The target is a CsgH-like domain-containing protein from Noviherbaspirillum, possibly a single domain of it, with the sequence MVADADLQVWLDSTPGGGQMVMVPYVKSVNDVRLGFRMDVLQQAGAGTSRISQQGQITALAARPTRLGQVTVSVQPDANCKVELTLKRDGQGESTYRFDCTGKPAPVT

The starting binder is a 116-residue nanobody (VHH), numbered sequentially along its chain, with the sequence QVQLQESGGGLVQPGGSLRLSCAASGDIFSIALPGWYRQSPGKQRELVATIFPSGRTDHVYSVKGRFTISRENAKNAWYLQMNSLKPEDTGVYYCHAELFSFGESWGQGTQVTVSS

This is the structural model for those sequences.
């Protein structure tokens, strides 16, 4: 079974006050227990920062479910991207990529 | 510490319209996910619509194209415009907020009755 067939996944991004608040969501066809990992990579000037969150959550059928929250400072000319990995019991991992404005990013 | 108050419910004929309002007070910056639920007689409470901070919305299939959630950040309020109402839309409608802490806040509910 392909995990993407039963899941909708998106990143909700809200700028404000010099910051970007990023919240990944999932909406599942069925009740499901999910493991998740969110990695936020921000490249600015001479440095790269990486913020990681992980955990487990139960997504109830048809209800949008928040998978955590990361806030970063908006930096000029910074490259900012998000990788979200989801895992269901007995299934492989699915990886979803976004820029920090919430647009899906190329797999490569 | 978030308090929610609904208004706008009532009795309406099939095909009619109502607009529900939810006013939020207290720690309004703790609200992550505004929404509306409803409970019909003999059924479990169900999610009707959600609006996300980005402006994206989600609606339960049975109301898609008929109901629209919207929000007005300056007034700390969100709304449910209900058009083309059907008898099966009858129930108690609750405004709801999921908090960034994963807590929840609920309004007291407002009755919507769609009857000839």
């Amino acid at each position: 079974m392909v995990a993407d067939a039963d899941l909708q996944v998106w990143l909700d991004s809200t700028p404000g006050g010099g910051q970007m608040v990023m919240v990944p969501y999932v909406k599942s066809v069925n009740d499901v227990r999910l493991g998740f990992r969110m990695d936020v990579l921000q490249q600015a000037g001479a440095g790269t920062s990486r913020i990681s969150q992980q955990g487990q959550i139960t997504a109830l059928a048809a209800r949008p479910t928040r998978l955590g929250q990361v806030t970063v400072s908006v930096q000029p000319d910074a490259n900012c991207k998000v990788e979200l990995t989801l895992k269901r019991d007995g299934q492989g991992e699915s990886t979803y990529r976004f820029d920090c404005t919430g647009k899906p990013a190329p797999v490569t | 510490q978030v308090q929610l108050q609904e208004s706008g419910g009532g009795l309406v004929q099939p095909g009619g319209s109502l607009r529900l309002s939810c006013a939020a007070s207290g720690d309004i910056f703790s609200i992550a996910l505004p929404g509306w639920y409803r409970q019909s007689p003999g059924k479990q409470r169900e999610l009707v619509a959600t609006i996300f901070p980005s402006g994206r919305t989600d609606h339960v299939y049975s109301v898609k194209g008929r109901f629209t959630i919207s929000r007005e950040n300056a007034k700390n309020a969100w709304y449910l415009q209900m058009n083309s109402l059907k008898p099966e839309d009858t129930g108690v409608y609750y405004c709801h907020a999921e908090l960034f802490s994963f807590g929840e806040s609920w309004g007291q509910g407002t009755q919507v009755t769609v009857s000839s």

The site on the target combines strand residues (Trp10, Asp12, Thr14, Val21, Val23, Tyr25 and Lys27) with loop residues between Ala62 and Gln69. The binder approaches it mainly through its three complementarity-determining regions, CDR1, CDR2 and CDR3. All structures and binding changes described here are computed predictions, not measurements. Each variant is made from, and compared with, the best design so far, called the baseline.

Ser54Gly, in CDR2, is predicted to disfavor binding. The serine hydrogen-bonds to target Asp12 through both its backbone and its side chain. Glycine has no hydroxyl to offer and makes the loop more flexible, either of which could loosen this attachment. The variant cannot be placed reliably on the target, and the baseline is unchanged.

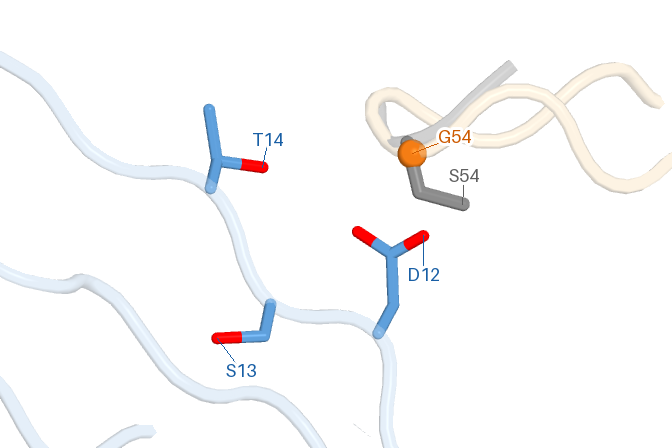
Ser54Gly near target Asp12, Ser13 and Thr14, with the old side chain in gray, the new one in orange and the target's residues in blue. Dashes in these pictures mark polar contacts in a single prediction; the description keeps to bonds found in a majority of the models.

The model suggests that Pro53Arg, also in CDR2, leaves affinity higher than before. Proline only grazes target Asp12, Thr14 and Tyr25, and its ring leaves no backbone NH to donate a hydrogen bond. Arginine forms a backbone hydrogen bond to Asp12 and rests against Thr14. These gains appear to outweigh the loss of contact between binder Leu33 and target Tyr25, and between binder Leu47 and target Arg63. Arg53 enters the baseline.

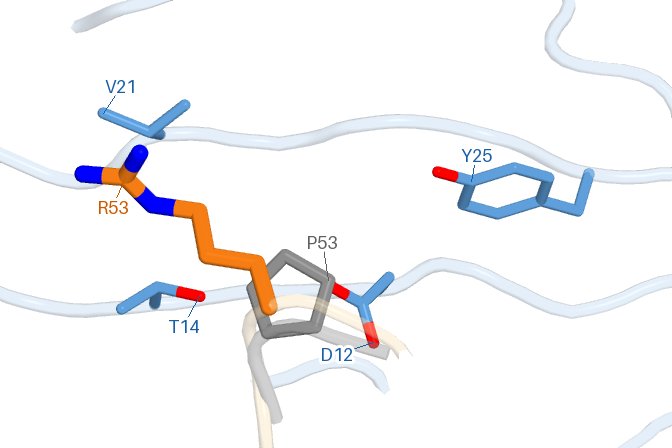
Pro53Arg with target Asp12, Thr14, Val21 and Tyr25.

Asp58Phe in CDR2, together with Phe102Tyr in CDR3, is a predicted gain for binding. Position 58 exchanges a salt bridge to target Lys27 for nonpolar contact with Lys27 and Pro64. At position 102, the ring still lies against target Arg66, while the tyrosine also reaches target Ile57 and hydrogen-bonds to the backbone of Arg66 and Gly68. Binder Leu47 regains target Arg63, and binder Arg56 leaves target Trp10. This variant alone cannot divide the credit between the replacements, and both are carried forward.

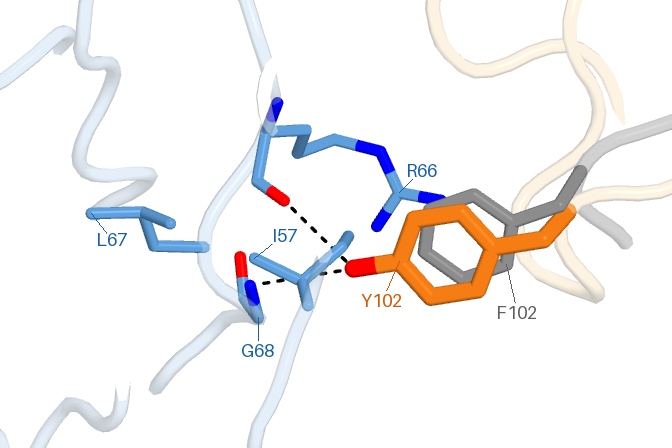
Phe102Tyr with target Ile57, Arg66, Leu67 and Gly68.

If the binder acquires Tyr102Asp, the complex is expected to be less stable. Aspartate forms a salt bridge with target Arg66, but gives up the ring's contacts with Ile57 and Arg66 and the hydrogen bonds to the target backbone. Binder Phe100 also loses its backbone hydrogen bond to Arg66. Charge pairing seems a poor substitute for a ring lying along the arginine, and Tyr102 stays.

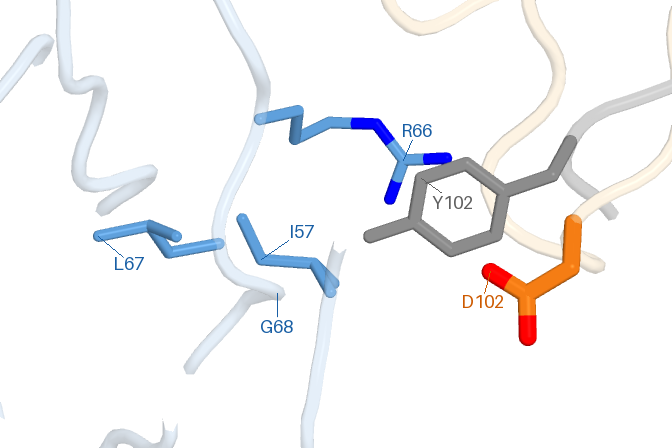
Tyr102Asp with target Ile57, Arg66, Leu67 and Gly68.

Ser54Thr combined with Tyr102Asn strongly disfavors binding in the prediction. Threonine keeps a hydroxyl but adds a methyl group where the serine meets target Asp12, and asparagine is polar but lacks the tyrosine's reach and flat surface. No dependable binding arrangement emerges, so the new contacts are unknown and neither replacement can be singled out. The baseline stands.

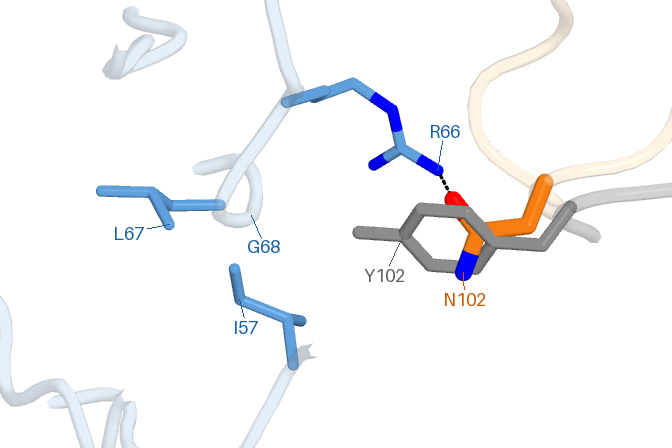
Tyr102Asn with target Ile57, Arg66, Leu67 and Gly68.

The model suggests that Glu98Asp with Phe100Leu, both in CDR3, leaves affinity far lower than before. The shorter acid at position 98 keeps the salt bridge to target Arg66. Leu100 touches target Val21 and Gln69, but its backbone bonds to Gln69, whereas that of Phe100 bonds to Arg66. Binder Ala32, Phe58 and Tyr102 lose contact with target Arg66, Lys27 and Ile57, respectively, while new contacts appear at target Trp10, Thr14 and Gly16. The binder seems to shift to a less favorable position, which either replacement could cause. Neither is kept.

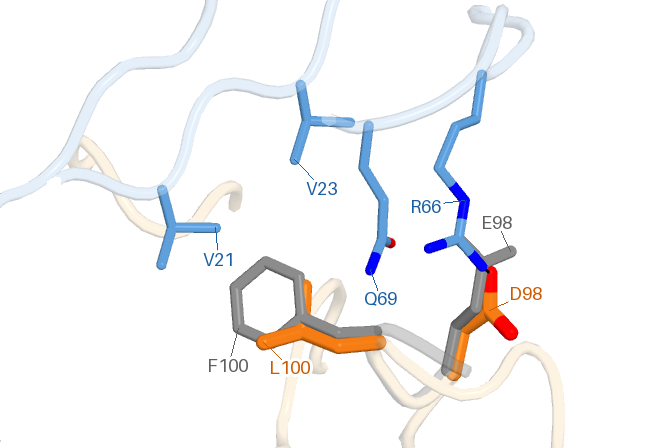
Phe100Leu and Glu98Asp with target Val21, Val23, Arg66 and Gln69, the old binder laid onto the new pose.

Ala32Leu, in CDR1, is a gain for predicted binding. Alanine touches only target Arg66, whereas leucine also reaches target Val23, plausibly covering nonpolar surface that a methyl group leaves open. Around it, binder Arg53 gains a hydrogen bond to target Thr14, Arg56 returns to target Trp10, and Glu98 settles against target Arg66. Binder Tyr102 loses its Ile57 contact and its bond to the Arg66 backbone, but keeps the bond to Gly68. Leu32 joins the baseline.

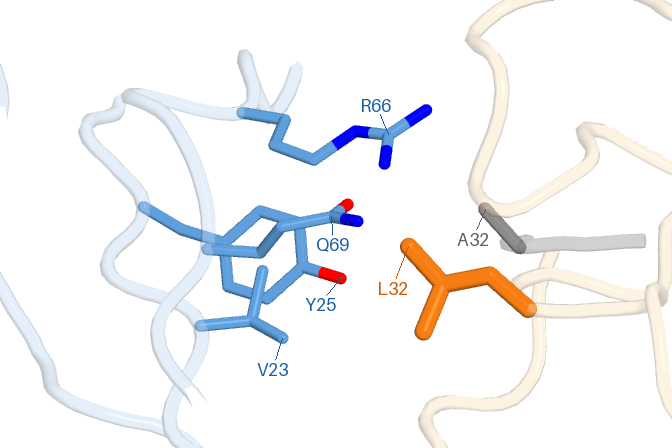
Ala32Leu with target Val23, Tyr25, Arg66 and Gln69.

With Phe58Trp and Tyr102Asp in the binder, the complex is expected to be much less stable. Phe58 touches only target Pro64 in this baseline, and tryptophan adds contact with Arg63 and a hydrogen bond to the Ala62 backbone. Asp102 again trades the tyrosine's interactions for a salt bridge to target Arg66, and binder Phe100 again loses its backbone bond. The aspartate probably explains part of the decline, given its earlier result alone, but the tryptophan's share is unresolved. The baseline is retained.

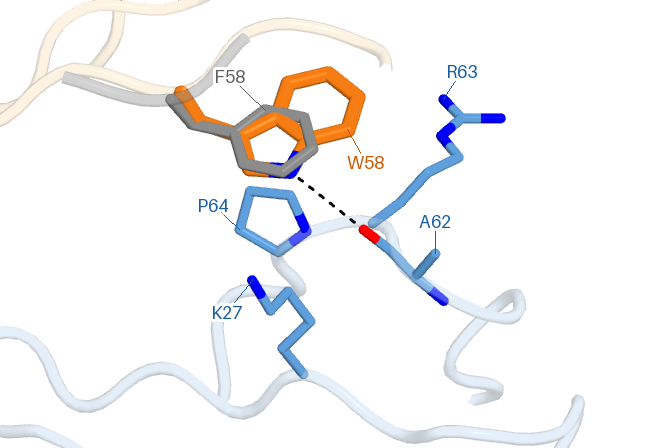
Phe58Trp with target Lys27, Ala62, Arg63 and Pro64.

Phe52Trp, in CDR2, is predicted to strongly disfavor binding. Phenylalanine sits among target Trp10, Tyr25 and Pro64, and tryptophan keeps these partners while also touching Asp12. However, neighboring Arg53 loses its backbone bond to target Asp12 and its contact with Val21, and binder Glu98 lies less closely against target Arg66. The larger ring probably displaces the surrounding binder from a space that phenylalanine already fills. Phe52 stays.

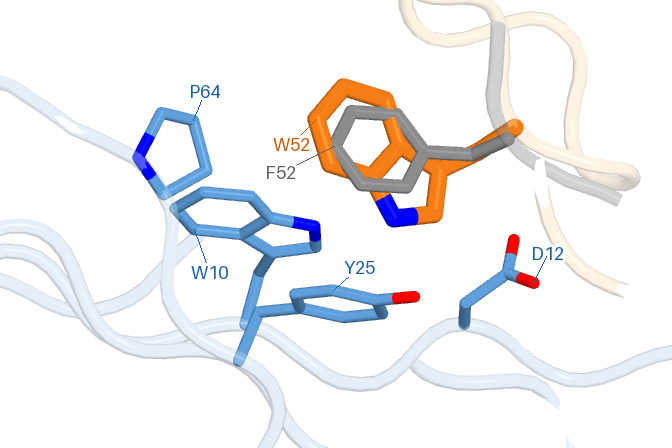
Phe52Trp with target Trp10, Asp12, Tyr25 and Pro64.

The model suggests that Phe58Asp, paired with Glu104Asp in CDR3, leaves affinity about where it was. Asp58 restores the salt bridge to target Lys27 and still touches Pro64, while binder Leu32 slips away from target Val23. Neither acid at position 104 has a lasting contact with the target. The changes may roughly balance, and the baseline is kept.

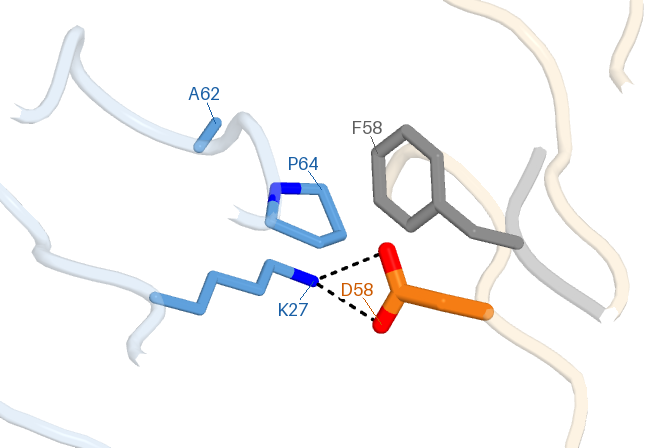
Phe58Asp with target Lys27, Ala62 and Pro64.

Phe100Asp together with Tyr102Phe is a large predicted loss for binding. Phe100 lies against target Val21 and bonds through its backbone to Arg66, whereas aspartate only brushes Arg66 and Gln69. Phe102 keeps a ring on Arg66 but has no hydroxyl for the Gly68 backbone. Binder Leu32 also moves from target Val23 to Gln69. Both replacements remove interactions, so either may contribute, and neither is adopted.

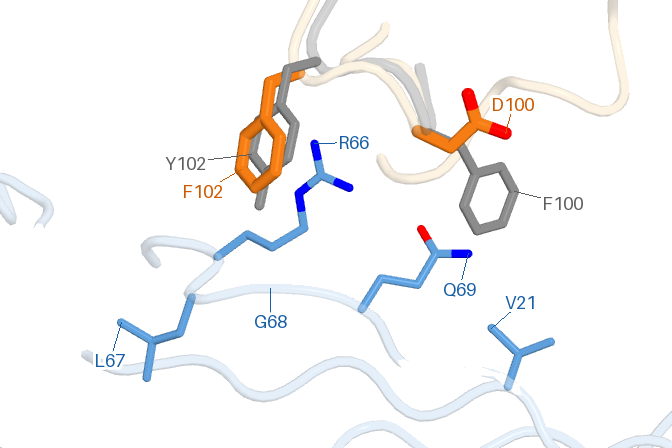
Phe100Asp and Tyr102Phe with target Val21, Arg66, Leu67, Gly68 and Gln69.

Should the binder acquire Leu32Trp and Phe52Trp, the modelled complex becomes much less stable. Bulky indoles replace both the leucine between target Val23 and Arg66 and the phenylalanine among target Trp10, Tyr25 and Pro64. The binder's position is too uncertain to assign contacts. Crowding is plausible, but Phe52Trp is already strongly unfavorable alone, so little is learned about Trp32. The baseline does not change.

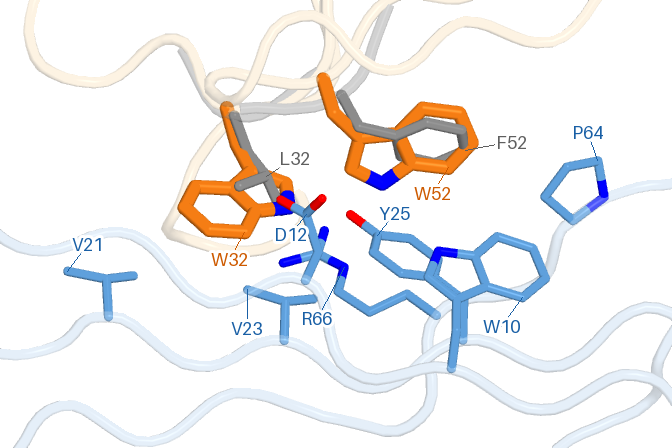
Phe52Trp and Leu32Trp with target Trp10, Asp12, Val21, Val23, Tyr25, Pro64 and Arg66, the variant laid onto the earlier design's pose.

Phe58Asp on its own has a roughly neutral influence on predicted binding. As before, aspartate pairs with target Lys27 and touches Pro64, and binder Leu32 loses target Val23. Position 58 thus appears to accept either a ring or an acid. This hints that Phe102Tyr supplies most of the earlier joint gain with Asp58Phe, although the baseline has since changed at position 32. Phe58 remains.

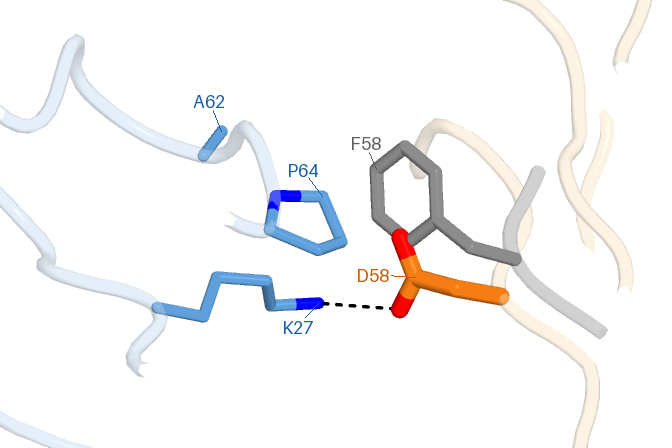
Phe58Asp with target Lys27, Ala62 and Pro64.

According to the model, Arg53Leu with Phe100Met leaves affinity far lower than before. Leu53 keeps the backbone bond to target Asp12 and still touches Thr14, but loses the hydrogen bond to Thr14 and the contact with Val21. Met100 touches target Gln69, giving up Val21 and the backbone bond to Arg66. Both positions therefore withdraw from Val21, and their separate effects cannot be distinguished. Neither replacement is carried forward.

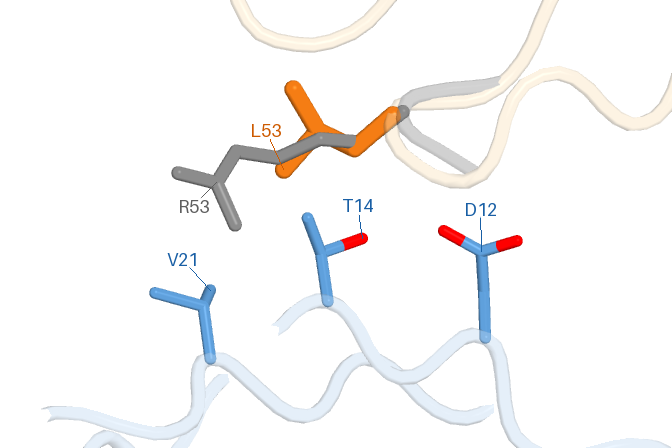
Arg53Leu with target Asp12, Thr14 and Val21.

Glu104Asp alone is essentially binding-neutral in the prediction. The replacement shortens the side chain and preserves its charge, and neither residue engages the target consistently, which probably accounts for the indifference. The baseline keeps Glu104.

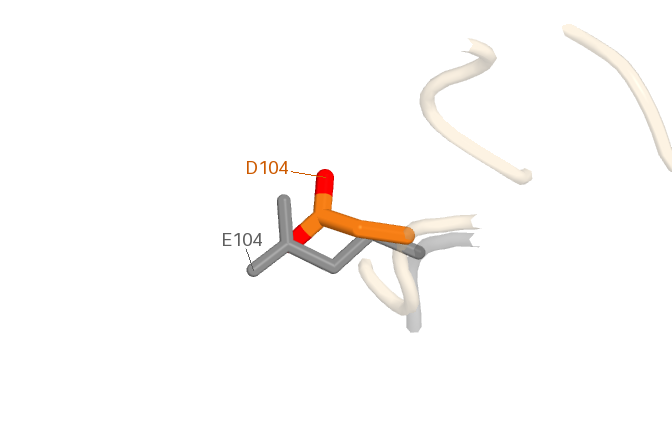
Glu104Asp, with no target residue close enough to be drawn.

Assuming the binder acquires Arg53Ala, the complex is predicted to be less stable. Alanine preserves the backbone bond to target Asp12 but reaches neither Thr14 nor Val21, and binder Phe100 loses its backbone bond to target Arg66. Arginine therefore seems to offer more than relief from proline, with its long, polar-tipped side chain contributing as well. Arg53 is retained.

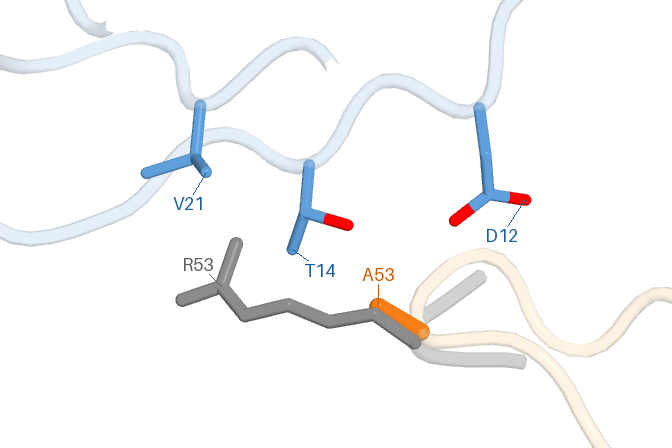
Arg53Ala with target Asp12, Thr14 and Val21.

Tyr102Glu is predicted to disfavor binding. Despite its complementary charge, glutamate makes only glancing contact with target Arg66. The ring contact and the hydrogen bond to the Gly68 backbone disappear, and binder Leu32 leaves target Val23. As with aspartate, an acid appears unable to replace the tyrosine, and the baseline stands.

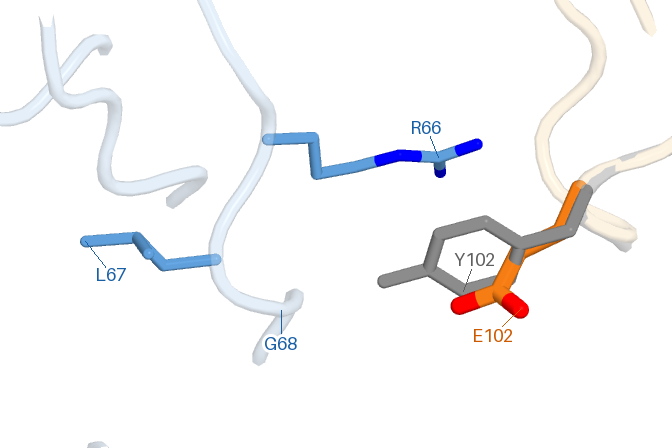
Tyr102Glu with target Arg66, Leu67 and Gly68.

The best design overall carries Ala32Leu, Pro53Arg, Asp58Phe and Phe102Tyr. It is predicted to bind far better than the starting nanobody, through a confidently modelled interface, and has the sequence QVQLQESGGGLVQPGGSLRLSCAASGDIFSILLPGWYRQSPGKQRELVATIFRSGRTFHVYSVKGRFTISRENAKNAWYLQMNSLKPEDTGVYYCHAELFSYGESWGQGTQVTVSS

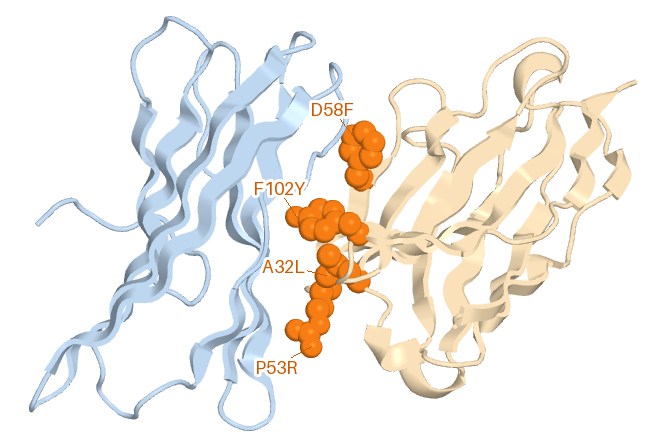
The whole final complex, with the target in pale blue, the binder in pale orange and the side chains that differ from the start as orange spheres.

Against the target's strands, the predictions favor a closely fitted CDR2. Binder position 52 suits phenylalanine, nestled among target Trp10, Tyr25 and Pro64, with binder Arg56 also covering Trp10. Position 53 favors arginine, whose backbone bonds to target Asp12 while its side chain reaches Thr14 and Val21, and position 54 favors serine's small hydroxyl beside Asp12. In CDR1, position 32 prefers leucine to alanine, spanning target Val23 and Arg66.

Along the target's loop, the predictions favor surrounding Arg66 with a salt bridge from binder Glu98, backbone hydrogen bonds from Leu99 and Phe100, and the ring of Tyr102, which also bonds to the target's Gly68 backbone. Phenylalanine, lying against target Val21, is the safest choice at position 100, although its alternatives are tested only alongside other replacements. Position 58 accepts phenylalanine or aspartate, and position 104 either acid. The changes to avoid are enlarging Phe52 to tryptophan, stripping the side chain from Arg53 or Ser54, and exchanging Tyr102 for an acid, even one that forms a salt bridge.